Target, a bacterial deoxycytidine triphosphate deaminase: MADYPWESEPTVILTGEEIIRQYHLQRIEIDPFSAEQVNPNSYDFRLGTELLTYRNRELDVQVRQPTERTRLTEAGLVLQPDRVYLGSTMEKMGSDHYVPIIRGKSSLGRLGLFVNITADLIDIGSHNNWTLQFHAVQPVRIYPGMRIGQVTFWVPVGTIKLYSGKYQGSVGPRPSEAFRDFEAPGSTDSPDHLRPA

Starting design, a 91-residue minibinder: GDHDIYFPPFSKLTFDEVLENLEKNLDKLEKALDSGEASPETIAKLIDVMQISIDVYKEEKGPKLTKKQKKRLEKIQAYLERLKKRFEASQ

Backbone model:
């Protein structure tokens, strides 16, 4: 008899061939989907055209931080090591069936480029152009449309509860909402206009 | 480049639109073989993706295909097989 869930229901990473199959069956969304971007155990995704940076050099987790948007052109943009850059995937991606996990590419990591600082786990049911979190150890030039990272898809065990958050369907990069964790709980109907004074 | 092969999900296409997509992508694969610009690894990857896509279409839509559509699909499969053999011979 099985003592644990994994002894009777294996947890597996999808191979590239299975990613293709599940894509055609609409159990995985990747839009656009390019055949040459499939790998043996992952899918390479590309960098979108917009970046966000924070205007303030000192960031306060309790305060909504103002941002500045920059468009990437074919000339590229040099990322500086003294700030975080937020980008997005070119592709809209997600799955109601598999947990996506993203990571950078080895070749970019060898240039000191972090692609997802701490946020590699994507909520199952999320369907959007995912926000990427860049840190460059030293100045590095990036370009729109470049292969910037890779996604793997994993079979979950247990009851699936799908993402239903407000970022669903997001296209461009989204800034931190950490300040909301510090707002007084109040009544459940506290108006938004009373928060960000 | 010219050898970029893109697939919409088959559930968003009519049966004929899928066949057209497969034919167009086979033409791109042949062009990639003709040019020699794509690496052998890339060509092998494209062949595998094409074959898997054909197989999924057959599994999902095969019983519902008209005789004309089945014949068209047979030609698509034969075309891919010729390209695969050509690629293998060049290795």
């Amino acid at each position: 008899m099985a003592d644990y869930p994994w002894e009777s229901e294996p947890t597996v990473i999808l191979t590239g061939e299975e990613i293709i199959r599940q894509y055609h069956l609409q159990r995985i969304e990747i839009d656009p989907f390019s055949a040459e971007q499939v790998n043996p155990n992952s899918y390479d995704f590309r960098l979108g055209t917009e970046l966000l940076t924070y205007r303030n050099r000192e960031l306060d987790v309790q305060v909504r931080q103002p941002t500045e948007r920059t468009r990437l052109t074919e000339a590229g943009l040099v990322l500086q090591p003294d700030r975080v850059y937020l980008g997005s995937t070119m592709e809209k991606m997600g799955s109601d069936h598999y947990v996506p996990i993203i990571r950078g590419k080895s070749s970019l990591g060898r240039l000191g480029l972090f692609v997802n600082i701490t946020a590699d786990l994507i909520d199952i049911g999320s369907h959007n152009n995912w926000t990427l979190q860049f840190h460059a150890v030293q100045p590095v030039r990036i370009y729109p449309g470049m292969r910037i990272g890779q996604v793997t898809f994993w079979v979950p065990v247990g009851t699936i509860k799908l993402y239903s958050g407000k970022y669903q369907g997001s296209v461009g990069p989204r800034p931190s909402e950490a300040f909301r964790d510090f707002e007084a709980p109040g009544s459940t109907d506290s108006p938004d206009h009373l928060r960000p004074a | 480049g010219d050898h970029d092969i893109y697939f919409p999900p088959f559930s968003k296409l009519t049966f004929d639109e899928v066949l057209e997509n497969l034919e167009k992508n086979l033409d791109k694969l042949e062009k990639a073989l003709d040019s020699g610009e794509a690496s052998p690894e890339t060509i092998a990857k494209l062949i595998d993706v094409m074959q898997i896509s054909i197989d999924v279409y057959k599994e999902e839509k095969g019983p519902k295909l008209t005789k004309k559509q089945k014949k068209r699909l047979e030609k698509i499969q034969a075309y891919l097989e010729r390209l695969k053999k050509r690629f293998e011979a060049s290795q």

The site centres on two stretches of the target. One is a helix carrying Glu17, Ile20, Arg21, Tyr23, His24 and Leu25, followed by Gln26 in a loop. The other runs from Pro32 to Asn39 and includes Ala35 and Glu36. The binder meets both with its N-terminal loop and its second helix. Every structure and outcome here is computed rather than measured, with each effect resting on how a model rates the predicted interface.

Problem: Round 1 changes binder lysine 12 to serine in the loop and serine 53 to tyrosine in helix 2. How does the pair fare?

Solution: It is predicted to bind more weakly than the start and is dropped. Lys12 only grazes target Gln26, while Ser53 sits against target His24 and hydrogen-bonds to it. The model cannot place the variant reliably. A bulky ring may crowd His24, though the two edits cannot be separated.

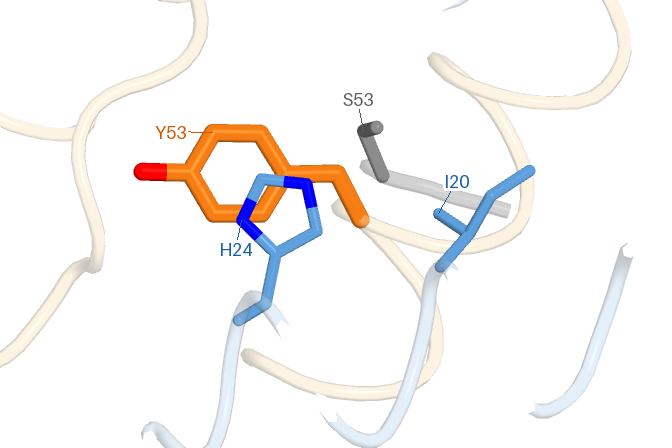
Serine 53 to tyrosine, with the old side chain in gray, the new one in orange, and target Ile20 and His24 in blue. Each close-up shows one of several predicted models, with close polar atoms joined by dashes; the text goes by what most predictions agree on, which may be fewer bonds.

Problem: What does tyrosine 57 to leucine, in the binder's second helix, do in round 2?

Solution: The edit is predicted to be tolerated, with no real gain, so it is not kept. Neither side chain makes a lasting contact with the target, which may be why the ring is dispensable.

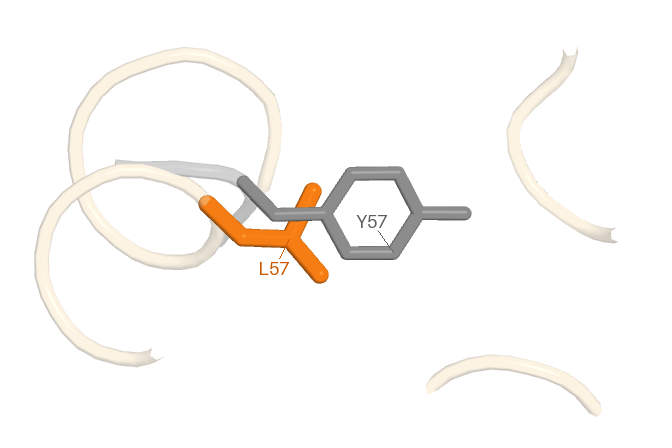
Tyrosine 57 to leucine, with no target residue close enough to draw.

Problem: Round 3 pairs lysine 45 to tyrosine with isoleucine 52 to valine, both in binder helix 2. What follows?

Solution: By the model, this variant is far less likely to bind, and the start remains the running best. Lys45 hydrogen-bonds to target Asn39 and the backbone of Val38, while Ile52 rests on target Glu17 and Ile20. No dependable arrangement emerges for the variant. A rigid tyrosine probably cannot reproduce the bonds of lysine's flexible amine, but either edit could contribute.

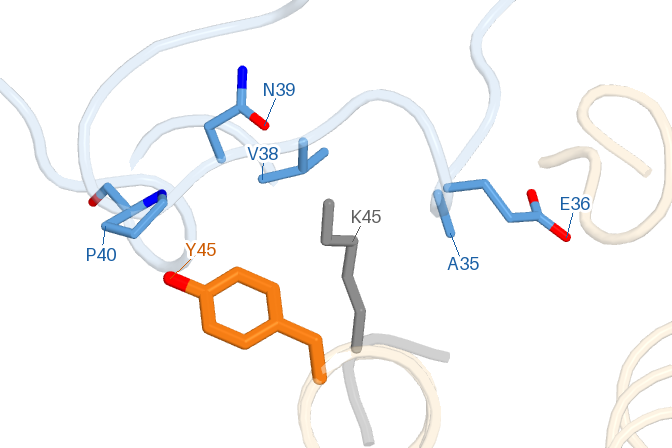
Lysine 45 to tyrosine beside target Ala35, Glu36, Val38, Asn39 and Pro40.

Problem: In round 4, the binder takes serine 11 to lysine in the loop and leucine 46 to valine in helix 2. What is the effect?

Solution: The pair is predicted to be severely damaging and is discarded. Ser11 hydrogen-bonds to target Gln26, and Leu46 lies against target Ala35 and Glu36. The edits remove a hydroxyl and shorten a hydrophobic side chain, but the variant's position is too uncertain to show which matters.

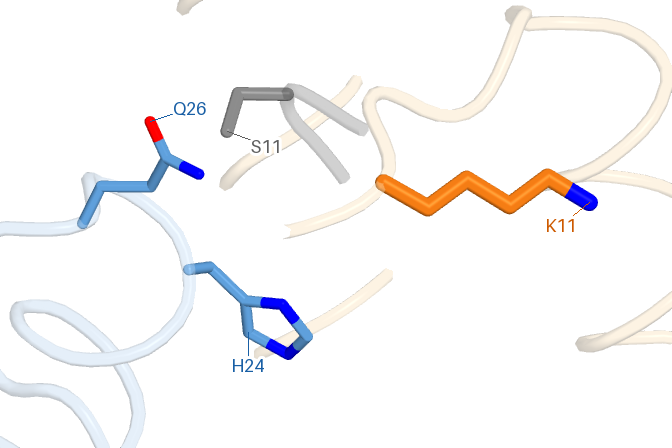
Serine 11 to lysine, overlaid on the earlier design's pose, with target His24 and Gln26.

Problem: How does the binder respond to proline 8 to lysine, a loop edit, in round 5?

Solution: It is predicted to bind more tightly, and this becomes the running best. Proline and lysine alike only brush target Tyr23 and His24, so the contacts do not explain the gain. Removing proline's backbone constraint may let the loop settle more comfortably.

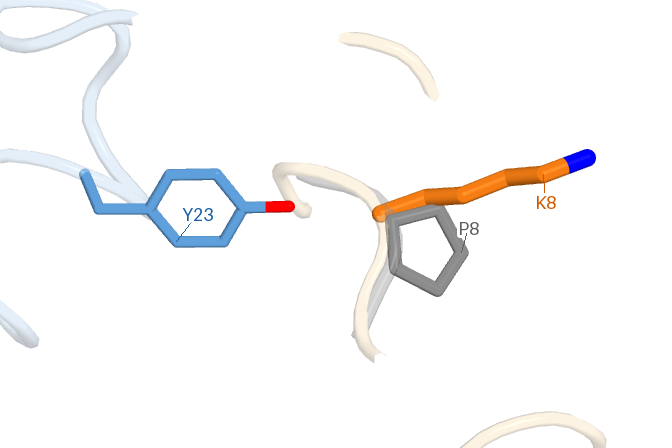
Proline 8 to lysine near target Tyr23.

Problem: Round 6 changes leucine 46 to glutamine in binder helix 2. What does a polar side chain do here?

Solution: The edit is predicted to be advantageous and joins Lys8 in the running best. Where leucine presses on target Ala35 and Glu36, glutamine touches them only lightly, while binder Ile5 gains a backbone hydrogen bond to Glu36. An amide may be a better neighbour for that acidic residue, and the benefit may come partly through the loop.

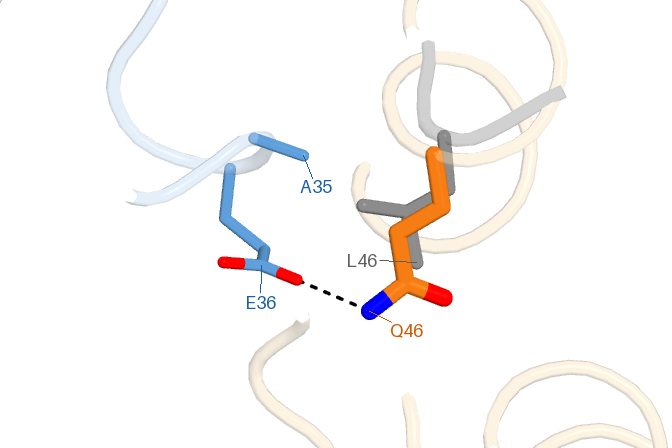
Leucine 46 to glutamine beside target Ala35 and Glu36.

Problem: What happens in round 7, with serine 53 to arginine and valine 56 to leucine in binder helix 2?

Solution: The variant is predicted to bind far more weakly and is set aside. Ser53 hydrogen-bonds to target His24, and Val56 leans on target Arg21. With both enlarged, the model finds no convincing fit. Together with round 1, this suggests limited room at position 53, although neither round tests it alone.

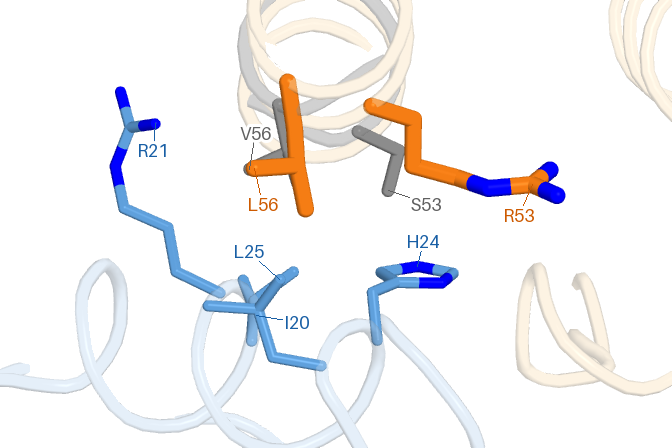
Valine 56 to leucine and serine 53 to arginine, with target Ile20, Arg21, His24 and Leu25.

Problem: Round 8 swaps one ring for another in the binder loop, phenylalanine 10 to histidine. Does it matter?

Solution: Binding becomes much less likely, by the model, so Phe10 stays. It rests against target His24, and their backbones share a hydrogen bond. The variant cannot be placed with confidence. Histidine is smaller and more polar, so it plausibly loses the packing that holds this stretch of loop in position.

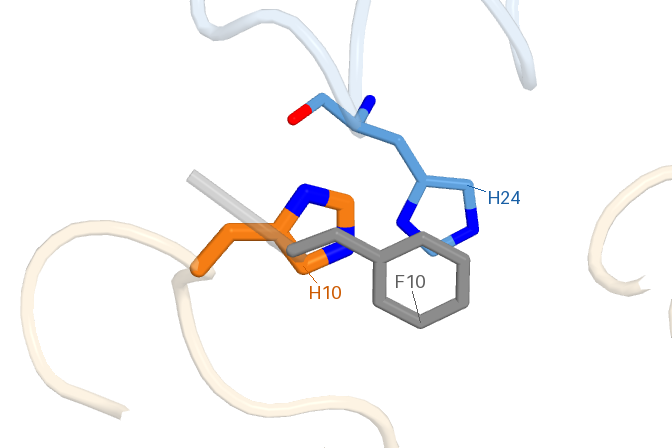
Phenylalanine 10 to histidine, overlaid on the earlier design's pose, with target His24.

Problem: Round 9 makes two binder loop edits, aspartate 4 to glutamate and serine 11 to asparagine. How do they compare with the running best?

Solution: Together they are predicted to be damaging, and neither is kept. The longer Glu4 reaches a salt bridge with target Arg46 but stays near the like charge of target Glu36. Asn11 still touches target Gln26, yet loses serine's hydrogen bond to it and the backbone pairing with target His24. The losses at position 11 may outweigh the new salt bridge.

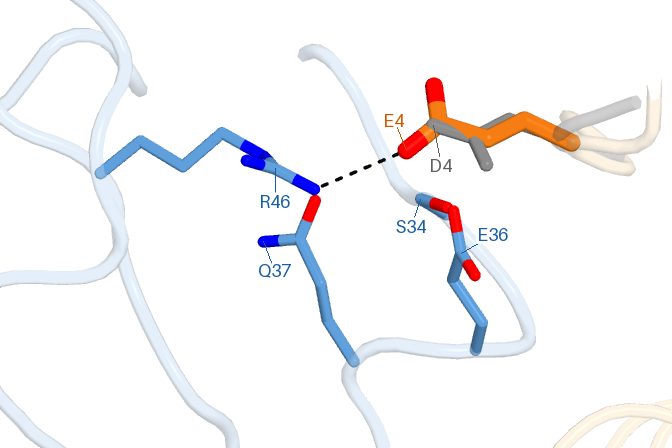
Aspartate 4 to glutamate among target Ser34, Glu36, Gln37 and Arg46.

Problem: What comes of valine 49 to tryptophan, in binder helix 2, in round 10?

Solution: Much weaker binding is predicted, and valine is retained. Val49 nestles among target Ile20, Ala35 and Val38. Tryptophan trades Val38 for Glu36, and binder Phe7 picks up contact with Ala35. However, binder Ile5 loses its packing on Ala35 and its backbone hydrogen bonds to Ala35 and Glu36. The large ring seems to displace the binder's own loop.

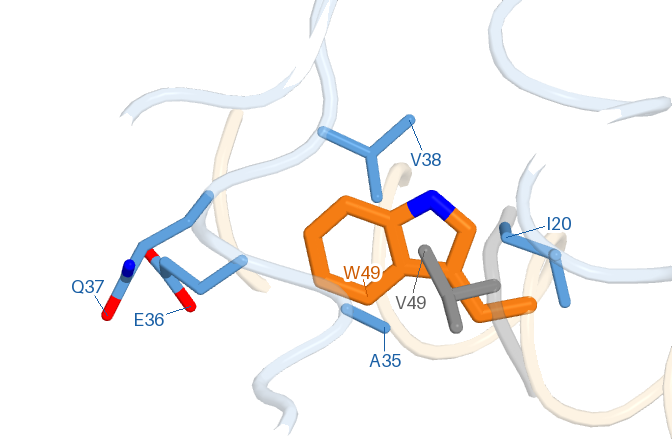
Valine 49 to tryptophan among target Ile20, Ala35, Glu36, Gln37 and Val38.

Problem: Round 11 combines proline 9 to arginine with serine 11 to asparagine in the binder loop. What is the result?

Solution: The combination is predicted to be highly damaging and is dropped. Pro9 fits against target Tyr23, His24 and Gln26, while Ser11 hydrogen-bonds to His24 and Gln26. The model gives the variant no trustworthy placement. Losing proline's compact, rigid ring may unsettle the loop, though Asn11 could share the blame.

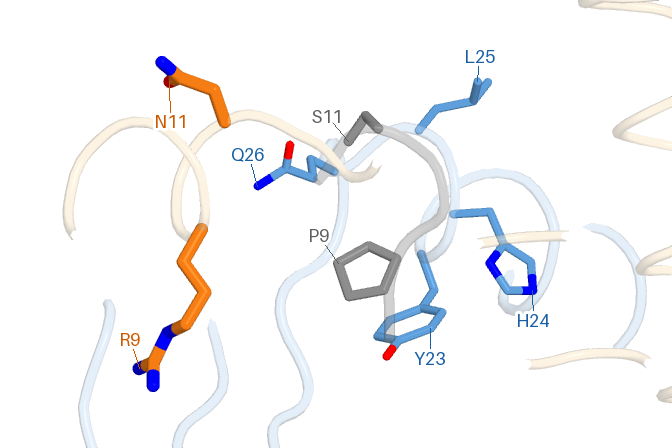
Proline 9 to arginine and serine 11 to asparagine, overlaid on the earlier design's pose, with target Tyr23, His24, Leu25 and Gln26.

Problem: Round 12 combines isoleucine 52 to valine with lysine 61 to phenylalanine in binder helix 2. How does this version do?

Solution: It is more likely to bind, by the model, and both edits enter the running best. Val52 keeps isoleucine's contacts with target Glu17 and Ile20, and position 61 has no stable target contact before or after. Elsewhere, binder Ser11 gains a hydrogen bond to the backbone of target His24 and contact with Leu25. Neither edit can take sole credit, but valine's acceptance here points toward Tyr45 as the trouble in round 3.

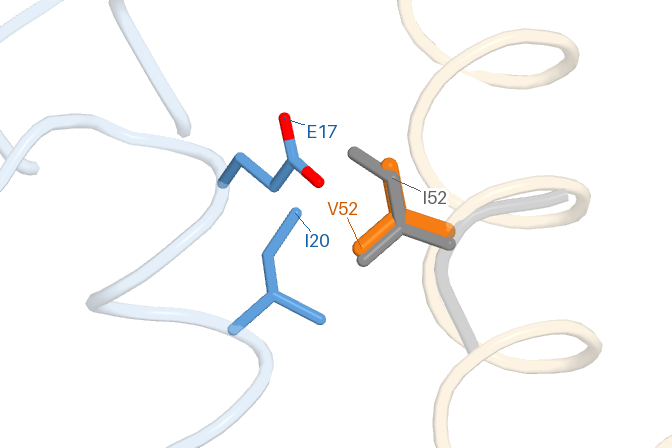
Isoleucine 52 to valine beside target Glu17 and Ile20.

Problem: Does alanine 32 to glutamine, in binder helix 1, change anything in round 13?

Solution: The design is predicted to bind more weakly, so alanine stays. Neither residue steadily touches the target, yet binder Asp4 loses its packing on target Glu36, and Ile5 loses its backbone hydrogen bond to the same residue. The effect appears indirect, by a route the contacts do not reveal.

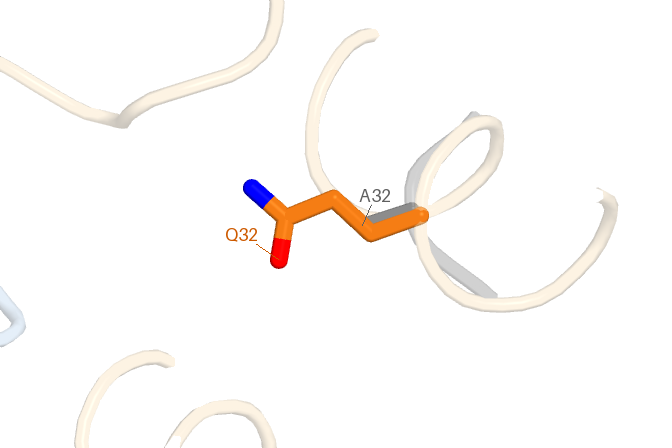
Alanine 32 to glutamine, with no target residue near enough to show.

Problem: Round 14 tries serine 11 to lysine by itself in the binder loop. What happens?

Solution: Predicted binding is about the same, and serine is kept. Lysine gives up serine's side-chain hydrogen bonds to target His24 and Gln26, but preserves the backbone pairing with His24 and the packing on Leu25 and Gln26. That backbone bond, lost with asparagine in round 9, may matter more than the hydroxyl. Suspicion for round 4 now leans toward Val46, although the surrounding design has changed.

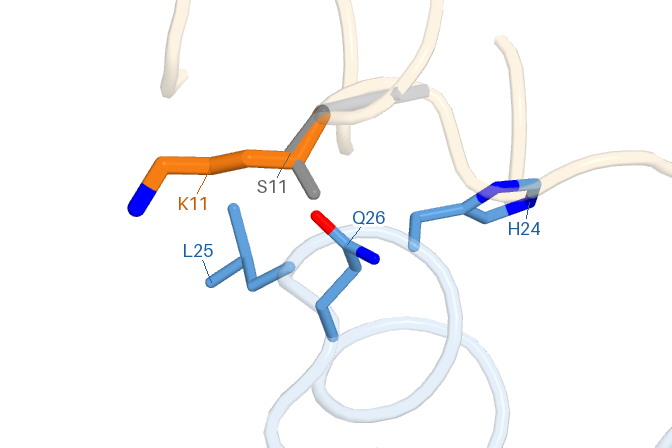
Serine 11 to lysine beside target His24, Leu25 and Gln26.

Problem: What about threonine 66 to serine, in the loop after binder helix 2, in round 15?

Solution: The model finds binding about as likely as before, and the running best stands. The edit removes only a methyl group, and neither residue holds a contact with the target.

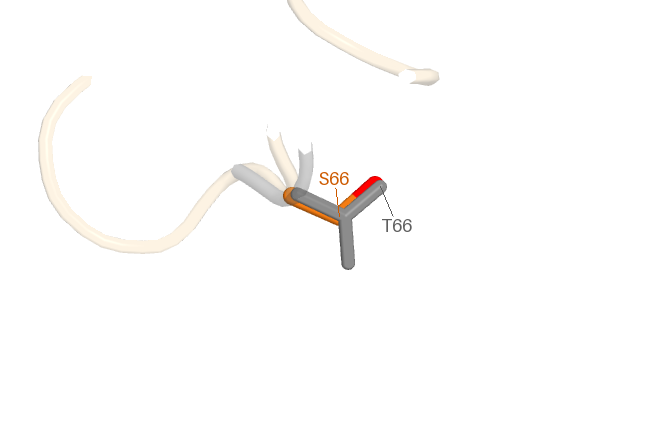
Threonine 66 to serine, with no target residue within drawing range.

Problem: Round 16 changes binder phenylalanine 7 to tyrosine in the N-terminal loop and valine 52 to serine in helix 2. What do the added hydroxyls do?

Solution: The variant is predicted to bind far more weakly and is rejected. Phe7 lies against target Tyr23, His24 and Phe33, with backbone hydrogen bonds to Tyr23 and Phe33, and Val52 covers target Glu17 and Ile20. The new complex is too uncertain to read. Burying a hydroxyl without a partner is costly, which could apply at either position.

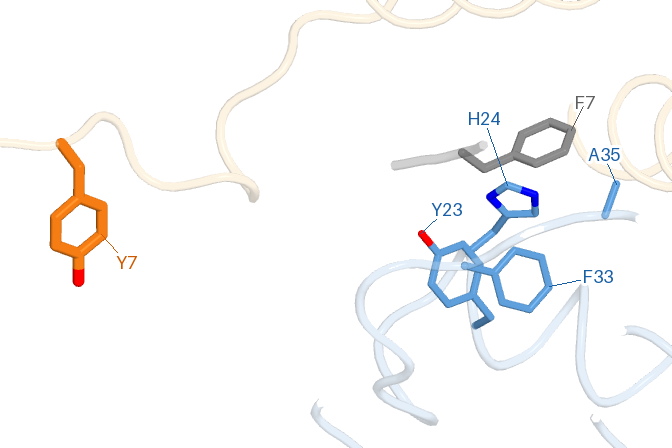
Phenylalanine 7 to tyrosine, overlaid on the earlier design's pose, with target Tyr23, His24, Phe33 and Ala35.

Problem: How does tyrosine 79 to arginine, in binder helix 3, play out in round 17?

Solution: The edit is predicted to be roughly neutral and is not carried forward. Neither side chain engages the target consistently, so the added charge presumably has little to act on.

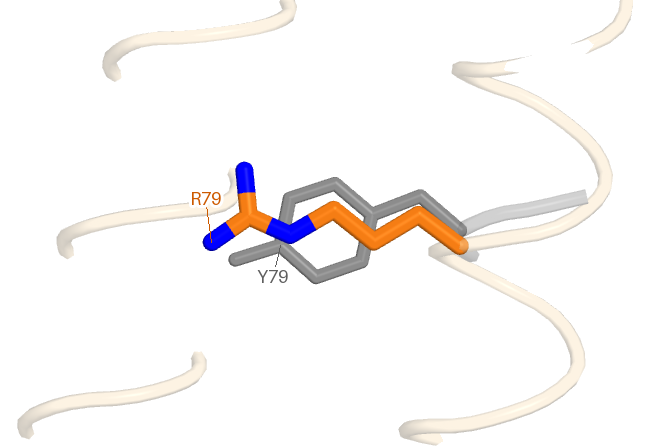
Tyrosine 79 to arginine, with no target residue close enough to appear.

Problem: Round 18 joins serine 11 to lysine in the binder loop with lysine 31 to arginine in helix 1. What is the combined effect?

Solution: The pair is predicted to be tolerated, without improving on the running best. As in round 14, Lys11 loses serine's side-chain hydrogen bonds but keeps the backbone bond to target His24 and contact with Leu25 and Gln26. Position 31 stays positive and makes no persistent target contact.

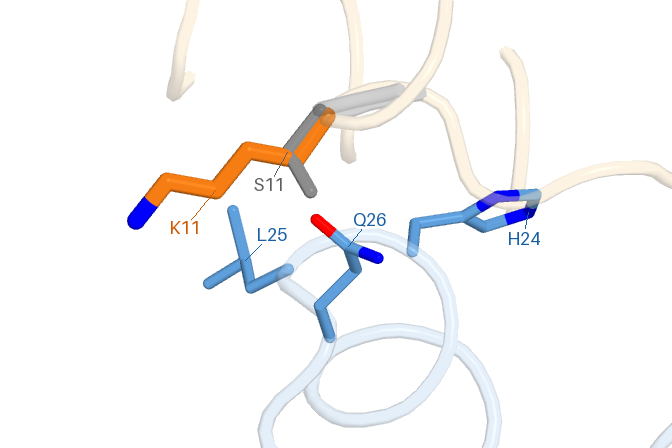
Serine 11 to lysine with target His24, Leu25 and Gln26.

The best design overall comes from round 12: GDHDIYFKPFSKLTFDEVLENLEKNLDKLEKALDSGEASPETIAKQIDVMQVSIDVYKEEFGPKLTKKQKKRLEKIQAYLERLKKRFEASQ

It carries proline 8 to lysine, leucine 46 to glutamine, isoleucine 52 to valine and lysine 61 to phenylalanine, and is predicted to bind far more tightly than the start.

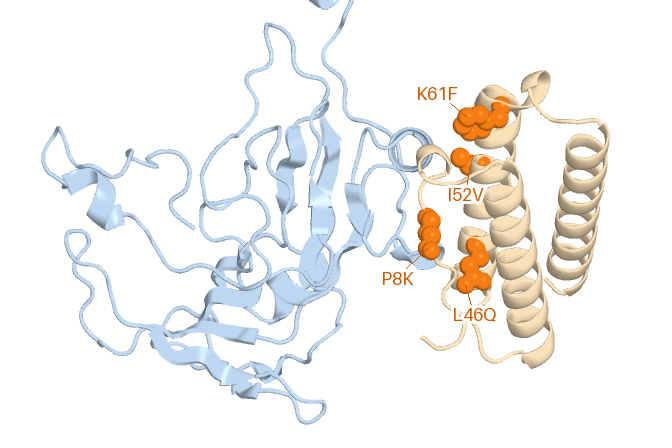
The final complex, with the target in pale blue, the binder in pale orange and the side chains that differ from the start as orange spheres.

For this target, the predictions favor a binder loop that pairs its backbone with the target's: Ile5 with target Ala35, Phe7 with target Phe33, and Phe10 and Ser11 with target His24. They favor phenylalanine over histidine at position 10 and, on the evidence of paired edits, keeping Phe7 and Pro9. Position 8 does better with lysine than proline, and position 11 accepts serine or lysine.

Along helix 2, they favor compact hydrophobic residues at 49 and 52 against target Ile20, and probably a small hydrogen-bonding residue at 53 beside target His24. Polar side chains flank this patch. Binder Lys45 bonds to target Asn39 and the nearby backbone, Gln46 hydrogen-bonds to target Glu36 in the final model, and Glu59, never edited, forms a salt bridge with target Arg21.

The predictions argue against tryptophan's bulk at 49 and, less directly, against large residues at 53, tyrosine at 45, valine at 46 and serine at 52. They also disfavor edits that loosen the loop's backbone hydrogen bonds, even when those edits add a salt bridge or lie away from the interface.